# Shaping a minibinder against a bacterial YCII-related domain

The target was a bacterial YCII-related domain-containing protein, possibly a single domain of it.

Target sequence: MSYRAVEDFMPLALQHGPAHVARLHEFRDRGLLLMVGTFDEPMNGDAMGVFTTREAAEEFIAGDPFVLGGVVASHSVRPWNEVLHPG

Starting design, a 93-residue minibinder: SNLPRLKRKIREALARIGRYGVEELIRVVREGGTLEEGIDVLKAVIEVLEEAKLSKAQIRNSLYEVLFKALMKVDIPDEMYSKLLSWIQKEMA

Computed backbone of the complex, before any changes:
Amino acid sequence: MSYRAVEDFMPLALQHGPAHVARLHEFRDRGLLLMVGTFDEPMNGDAMGVFTTREAAEEFIAGDPFVLGGVVASHSVRPWNEVLHPG
Amino acid sequence: SNLPRLKRKIREALARIGRYGVEELIRVVREGGTLEEGIDVLKAVIEVLEEAKLSKAQIRNSLYEVLFKALMKVDIPDEMYSKLLSWIQKEMA
């Protein structure tokens, strides 16, 4: 799962941040979200998450406060295959 | 003097200011610290960045990033979060 944020995302992200974080913890606790992160250079609100299934990612997006609150300009879900263990 | 090398070192130090701000705010929250202790972290970031001649807009953006990154790493009590955010908005208006 990948998010691309709107250009002036930070005010909206700060507004919706607590509810978004609560959803991240919920999905992690259900074993559906394996990892999530943001990017620097620049820190532009883009994010990536690895979910156990496409369905889990789509469920997360459908109720994500960042999506519903307009922080996210676009999102995508792509199957990811581990070829070599990363890192 | 070698201006490009000096600028690189200064930019590296500025990046550390942001990371230390995030780490200190996380520590305050984890240790059950007060709103005033959280505000003191933000004030320290402001003062150091002002000494480094960053603009008000740059300092405001840095404070927003500190609060956002801390929120992603630690569970900030709702009232404390709201007051920290409001404080940044008022101070950097």
């Amino acid at each position: 799962m990948s998010y691309r944020a709107v250009e002036d995302f930070m005010p909206l992200a700060l507004q919706h941040g607590p509810a978004h974080v609560a959803r991240l913890h919920e999905f992690r606790d259900r074993g559906l979200l394996l990892m999530v992160g943001t990017f620097d250079e620049p820190m532009n609100g883009d994010a990536m998450g690895v979910f156990t299934t496409r369905e889990a990612a789509e469920e997360f997006i459908a109720g994500d406060p960042f999506v519903l609150g307009g922080v996210v300009a676009s999102h995508s879900v792509r199957p990811w295959n581990e070829v070599l263990h990363p890192g | 003097s070698n201006l490009p090398r000096l600028k690189r070192k200064i930019r590296e130090a500025l990046a550390r200011i942001g990371r230390y701000g995030v780490e200190e705010l996380i520590r305050v929250v984890r240790e059950g610290g007060t709103l005033e202790e959280g505000i003191d972290v933000l004030k320290a970031v402001i003062e150091v960045l002002e000494e480094a001649k960053l603009s008000k807009a740059q300092i405001r953006n840095s404070l927003y990033e500190v609060l956002f990154k801390a929120l992603m790493k630690v569970d900030i009590p709702d009232e404390m979060y709201s007051k920290l955010l409001s404080w940044i908005q008022k101070e950097m208006a």

The site on the target was a largely nonpolar helical surface, including Met10, Ala13, Leu14, Gly17, Pro18, Val21 and Phe66, beside a loop bearing Asp40, Glu41 and Met43. All structures, and every verdict on whether an edit helped, hurt or spared binding, were computed rather than measured.

## The face formed by binder helices 4 and 5

Step 1 paired Glu65→Tyr in helix 4 with Tyr81→Trp in helix 5. The glutamate had rested on target Met43, while the tyrosine touched target Leu14 and Pro18 and hydrogen-bonded to the Leu14 backbone. Carrying both edits, the binder was predicted to bind far worse than the start, which remained the working design. No reliable complex emerged. Added bulk or loss of the hydrogen bond may have been responsible.

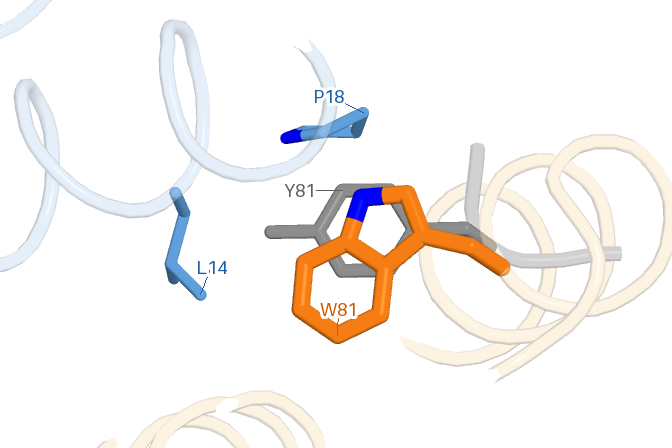
Tyr81→Trp beside target Leu14 and Pro18, with the old side chain gray, the new one orange and target residues blue. Throughout, dashed lines are the polar contacts of just the one model drawn; the text follows the consensus of the predictions, so the two can differ.

Step 2 made Phe68→Tyr and Met72→Leu in helix 4. The ring had sat among target Met10, Ala13, Leu14, Met43 and Phe66, and the methionine against target Val21. Engineered into the working design, the pair tightened predicted binding and was kept. Tyr68 retained all its partners except Leu14, while Leu72 only grazed target Val21 and Thr38. These contacts did not explain the gain.

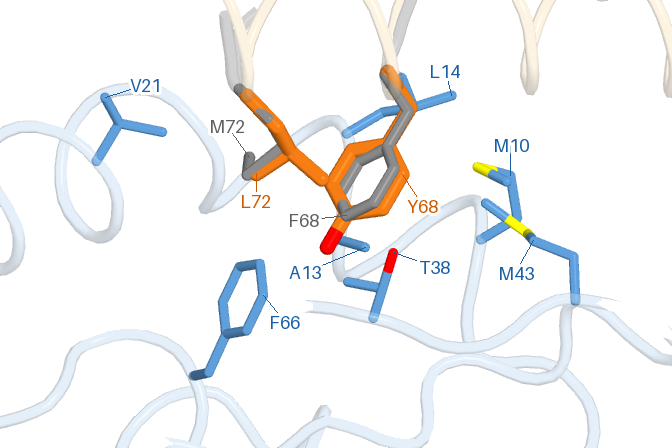
Phe68→Tyr and Met72→Leu among target Met10, Ala13, Val21, Met43 and Phe66.

Step 3 tried Leu71→Tyr, where the leucine lay over target Gly17 and Val21. The computed outcome was a large loss of binding, and the edit was dropped. The binder could not be placed with confidence. Glycine lets a partner approach the helix backbone closely, so there was probably little room for a long ring with a polar tip.

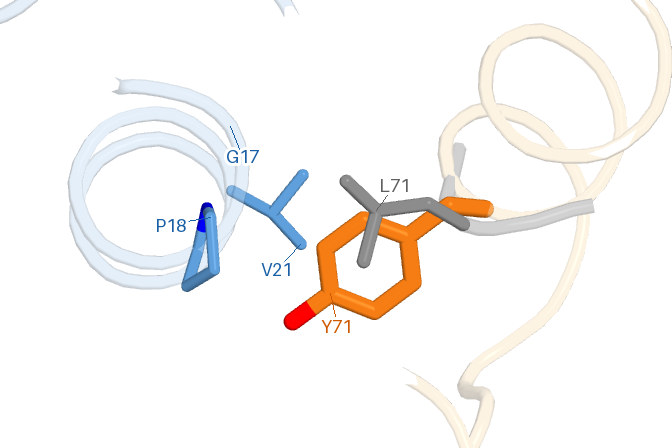
Leu71→Tyr opposite target Gly17, Pro18 and Val21.

Step 4 made Leu67→Phe at a contact with target Leu14. With this edit, the binder was expected to bind worse than the working design, so leucine stayed. Phe67 still met Leu14, but binder Tyr68 gained target Phe9 and Leu14 and lost Phe66. The extra bulk may have nudged that neighbouring ring out of place.

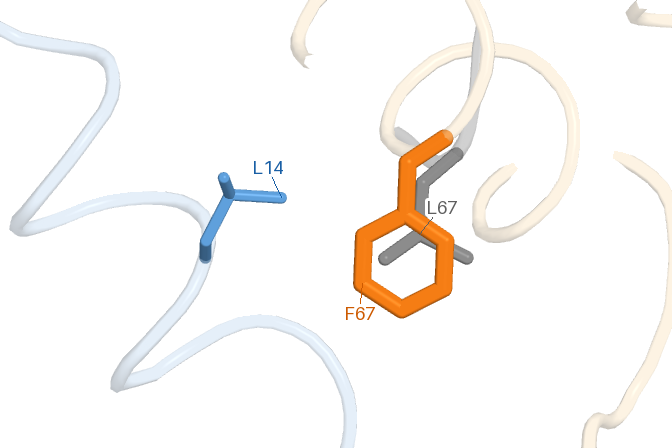
Leu67→Phe against target Leu14.

Step 5 combined Lys69→Arg, Leu71→Phe, Leu72→Gly and Leu85→Ala. The lysine had formed a salt bridge with target Asp40 and touched Met43. Leu71 covered target Gly17 and Val21, Leu72 brushed Val21 and Thr38, and Leu85 met target Leu14. Built into the working design, the set greatly loosened modelled binding and was discarded. It gave no trustworthy pose. Crowding at 71, a helix-weakening glycine and lost packing at 85 were all plausible causes.

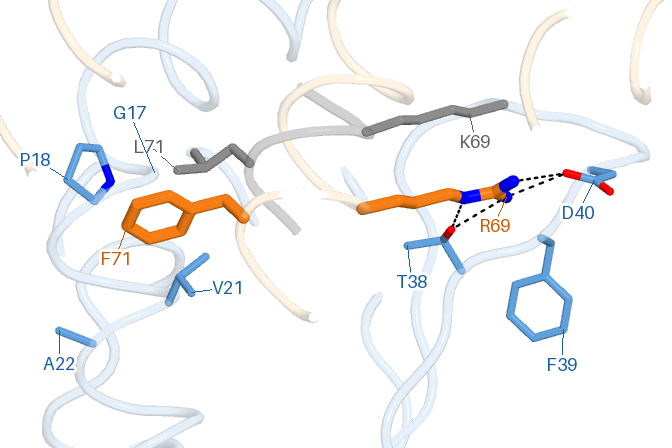
Lys69→Arg and Leu71→Phe near target Gly17, Pro18, Val21 and Asp40.

Step 6 made Glu65→Gln, beside target Met43, and Tyr81→Phe, where the tyrosine touched target Pro18 and bonded to the Leu14 backbone. The predicted result was a loss of binding, and neither edit was kept. Gln65 still met Met43, and Phe81 lay on Leu14 and Pro18 without the hydrogen bond. The missing hydroxyl was a likely cost, though removing the charge at 65 could also have mattered.

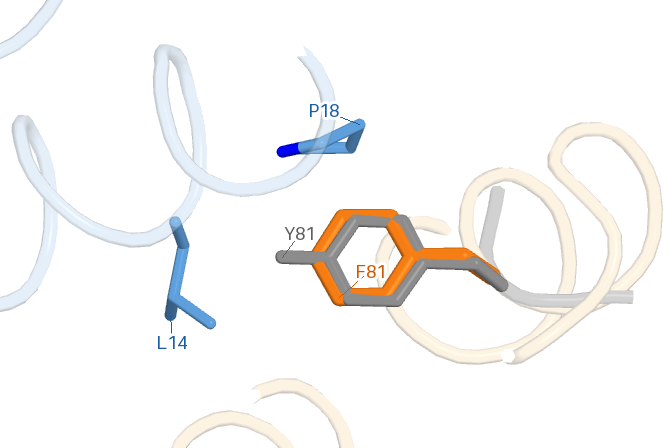
Tyr81→Phe beside target Leu14 and Pro18.

## Around target Met10 and Leu14

Step 7 tried Tyr68→Trp amid target Met10, Ala13, Met43 and Phe66. Carrying tryptophan, the binder was predicted to bind worse than the working design, so tyrosine remained. Trp68 held only Met10 and Phe66, suggesting that the fused ring fitted this hollow poorly.

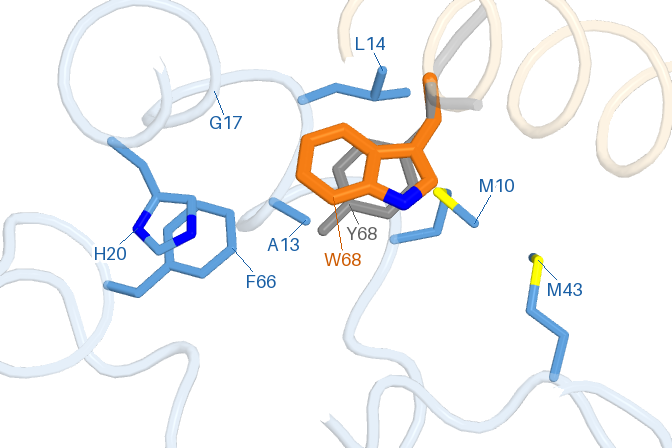
Tyr68→Trp among target Met10, Ala13, Met43 and Phe66.

Step 8 made Glu65→Phe, where the glutamate leaned on target Met43. Introduced into the working design, it weakened computed binding and was set aside. Phe65 still touched Met43 but found no new partner. This position near the interface edge may suit a charged side chain better than a greasy ring.

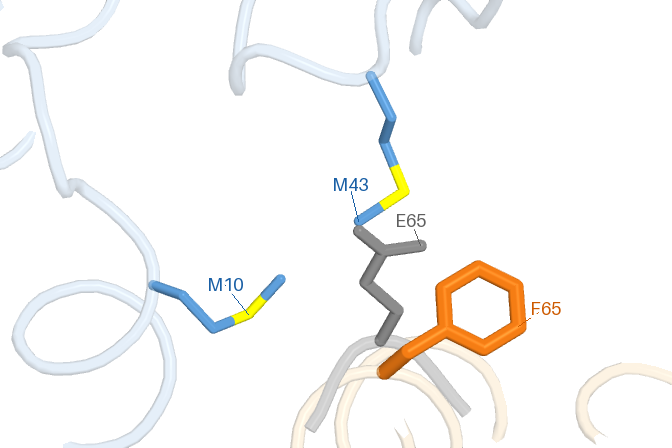
Glu65→Phe near target Met10 and Met43.

Step 9 made Tyr64→Val, replacing a ring that spanned target Met10 and Leu14. The outcome was a loss of predicted binding, and tyrosine was retained. Valine reached both partners, but it probably covered less of them, and its branched shape is less favorable in a helix.

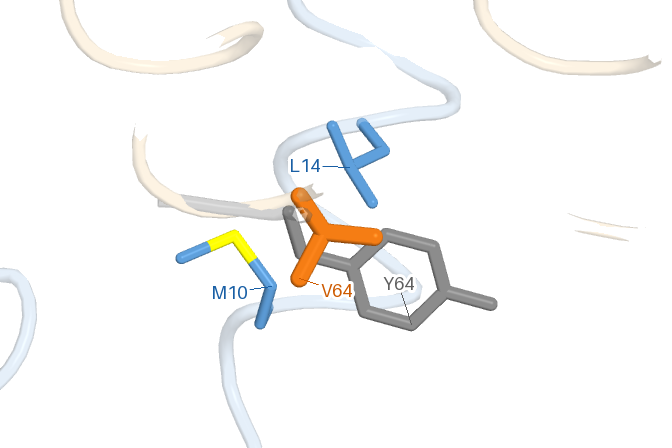
Tyr64→Val against target Met10 and Leu14.

Step 10 tried Leu67→Val at the contact with target Leu14. With valine, the binder was expected to bind like the working design, which was left unchanged. Val67 made no persistent target contact. Together with step 4, this suggested that position 67 tolerated shrinking better than enlargement.

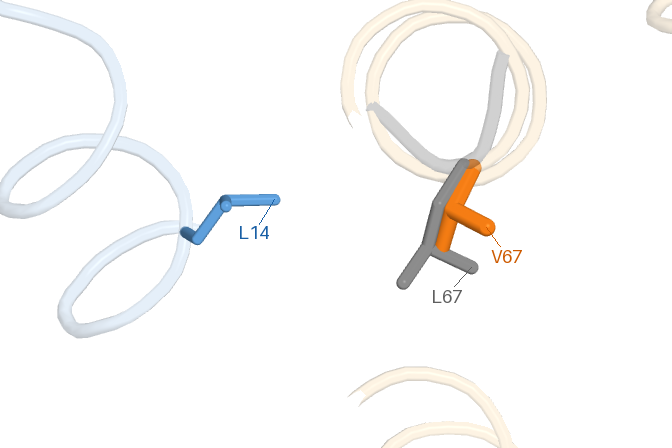
Leu67→Val beside target Leu14.

## The supporting scaffold and the central ring

Step 11 made Leu14→Pro in a loop of the binder, where the leucine had no lasting contact with the target. Engineered into the working design, it tightened predicted binding and was carried forward. Pro14 also stayed clear of the target, so contacts offered no explanation. Proline may have stiffened the loop in a useful shape.

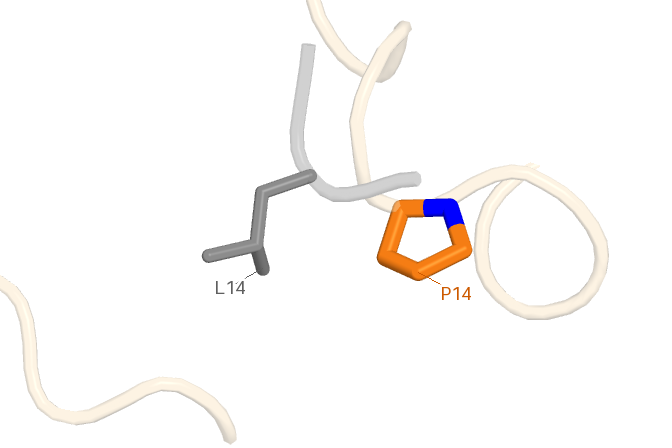
Binder Leu14→Pro, with the old binder overlaid on the new pose and no target residue near enough to draw.

Step 12 made Tyr68→Phe, removing the hydroxyl from the ring against target Met10, Ala13, Met43 and Phe66. The computed outcome was a loss of binding, so tyrosine stayed. Phe68 kept those partners and added target Leu14, leaving the loss unexplained. The comparison did suggest that tyrosine had contributed in step 2.

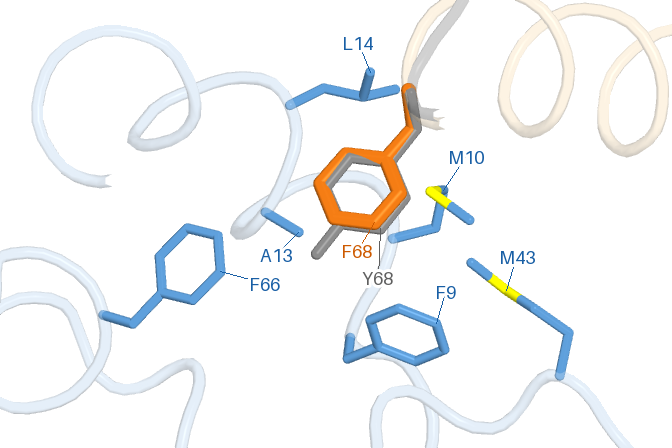
Tyr68→Phe among target Met10, Ala13, Leu14, Met43 and Phe66.

Step 13 made Asp78→Pro in helix 5, at a residue that did not engage the target. Carrying it, the binder was modelled as binding much like the working design, and the edit was not adopted. Pro78 gained no contact. It presumably sat early enough in the helix for proline to be tolerated.

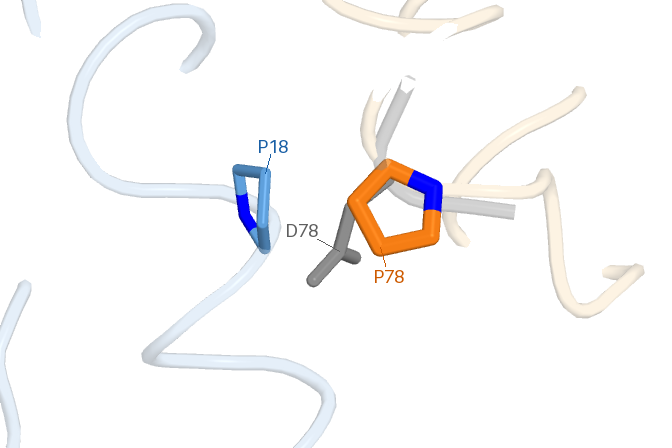
Asp78→Pro with target Pro18 nearby.

## The target's acidic loop and the adjoining face

Step 14 combined Arg5→Gly and Ile17→Ala, both outside the contact surface, with Tyr68→Phe in the central hollow and Lys69→Arg at the salt bridge to target Asp40. Placed in the working design, the set strengthened predicted binding, and all four edits were kept. Arg69 preserved the bridge and the contact with target Met43, while Phe68 exchanged Met43 for target Leu14. Binder Arg19 also formed a new salt bridge to Asp40. That bridge may have outweighed a ring edit that had been unfavorable alone, but no single edit could be credited.

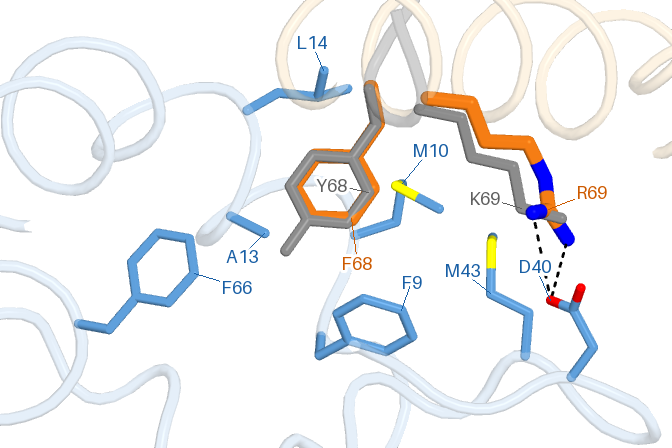
Tyr68→Phe and Lys69→Arg near target Met10, Leu14, Asp40, Met43 and Phe66.

Step 15 made Val22→Ala in helix 2, where valine had no regular target partner. The outcome was a gain in modelled binding, and alanine joined the working design. Ala22 made no contact either, but binder Phe68 now reached target Phe9 and Met43. A small repacking within the binder may have seated the ring better.

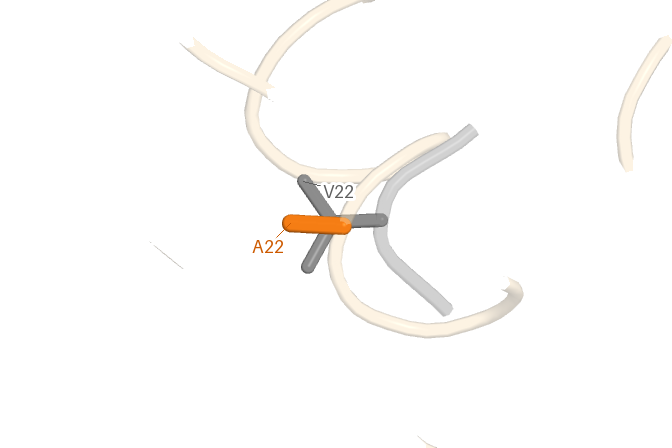
Binder Val22→Ala, with no target residue close enough to show.

Step 16 joined Leu3→Val, Ala13→Asp and Arg27→Lys, all at noncontacting binder positions, with Arg69→Lys, which faced target Asp40 and Met43. Carrying these, the binder was predicted to bind about as well as the working design, which stood unchanged. Lys69 kept both interactions, suggesting that either positive residue could serve. Binder Arg16 gained a salt bridge to target Glu41, but binder Glu65 came near the like-charged Asp40, and Phe68 lost target Phe9. These effects may have cancelled.

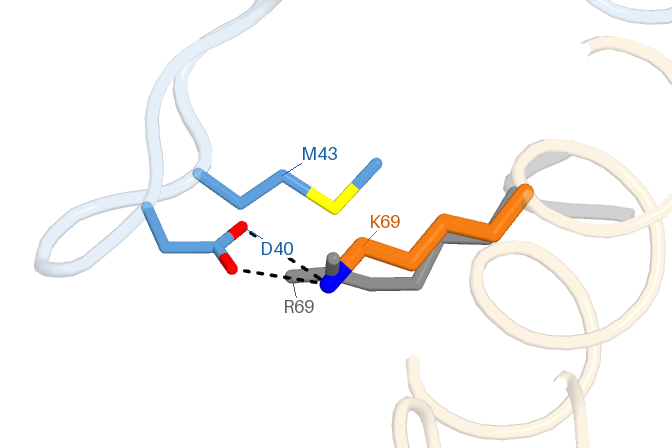
Arg69→Lys beside target Asp40 and Met43.

Step 17 made Glu65→Leu, Leu67→Val, Leu72→Val and Leu85→Phe. The glutamate had touched target Met10 and Met43, leucines 67 and 85 met target Leu14, and Leu72 skimmed target Val21 and Thr38. Engineered into the working design, the set sharply loosened computed binding and was rejected. Phe85 spread onto target Pro11 and Gln15, and Val72 made a backbone hydrogen bond to target His25. Binder Phe68 gained target Val21 but lost Phe9, Met10 and Ala13. The binder had apparently shifted, gaining outer contacts at the expense of central ones.

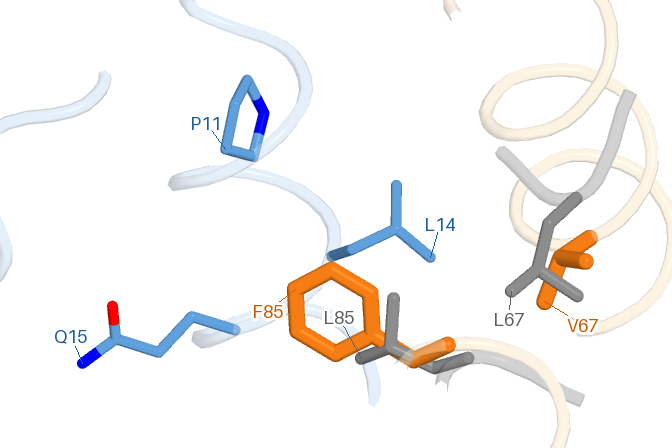
Leu85→Phe and Leu67→Val near target Pro11, Leu14 and Gln15.

## The whole interface

The best design came from step 15. It carried Arg5→Gly, Leu14→Pro, Ile17→Ala, Val22→Ala, Lys69→Arg and Met72→Leu, and it was predicted to bind far better than the start, with a confidently modelled interface.

Best design: SNLPGLKRKIREAPARAGRYGAEELIRVVREGGTLEEGIDVLKAVIEVLEEAKLSKAQIRNSLYEVLFRALLKVDIPDEMYSKLLSWIQKEMA

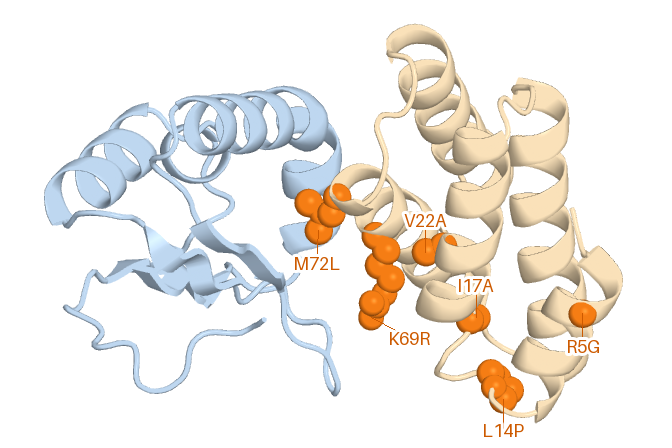
The whole complex, with the target pale blue, the binder pale orange and side chains that differ from the start as orange spheres.

The predictions favor a single aromatic ring at binder position 68, seated among target Met10, Ala13, Met43 and Phe66. Tyrosine won the direct comparisons, although the best design carried phenylalanine. Around it they favor Tyr64 over target Met10 and Leu14, a modest aliphatic residue at 67, and leucine at 71 over target Gly17. Tyr81, with its hydrogen bond to the target backbone, and Leu85 also appear worth keeping, though they were only edited alongside other positions.

At the edge, the models favor glutamate at 65 and positive side chains at 69 and 19 facing target Asp40. Away from the interface, they favor binder Pro14 and Ala22. They argue against aromatic replacements at 65, 67 and 71, tryptophan at 68, and valine at 64.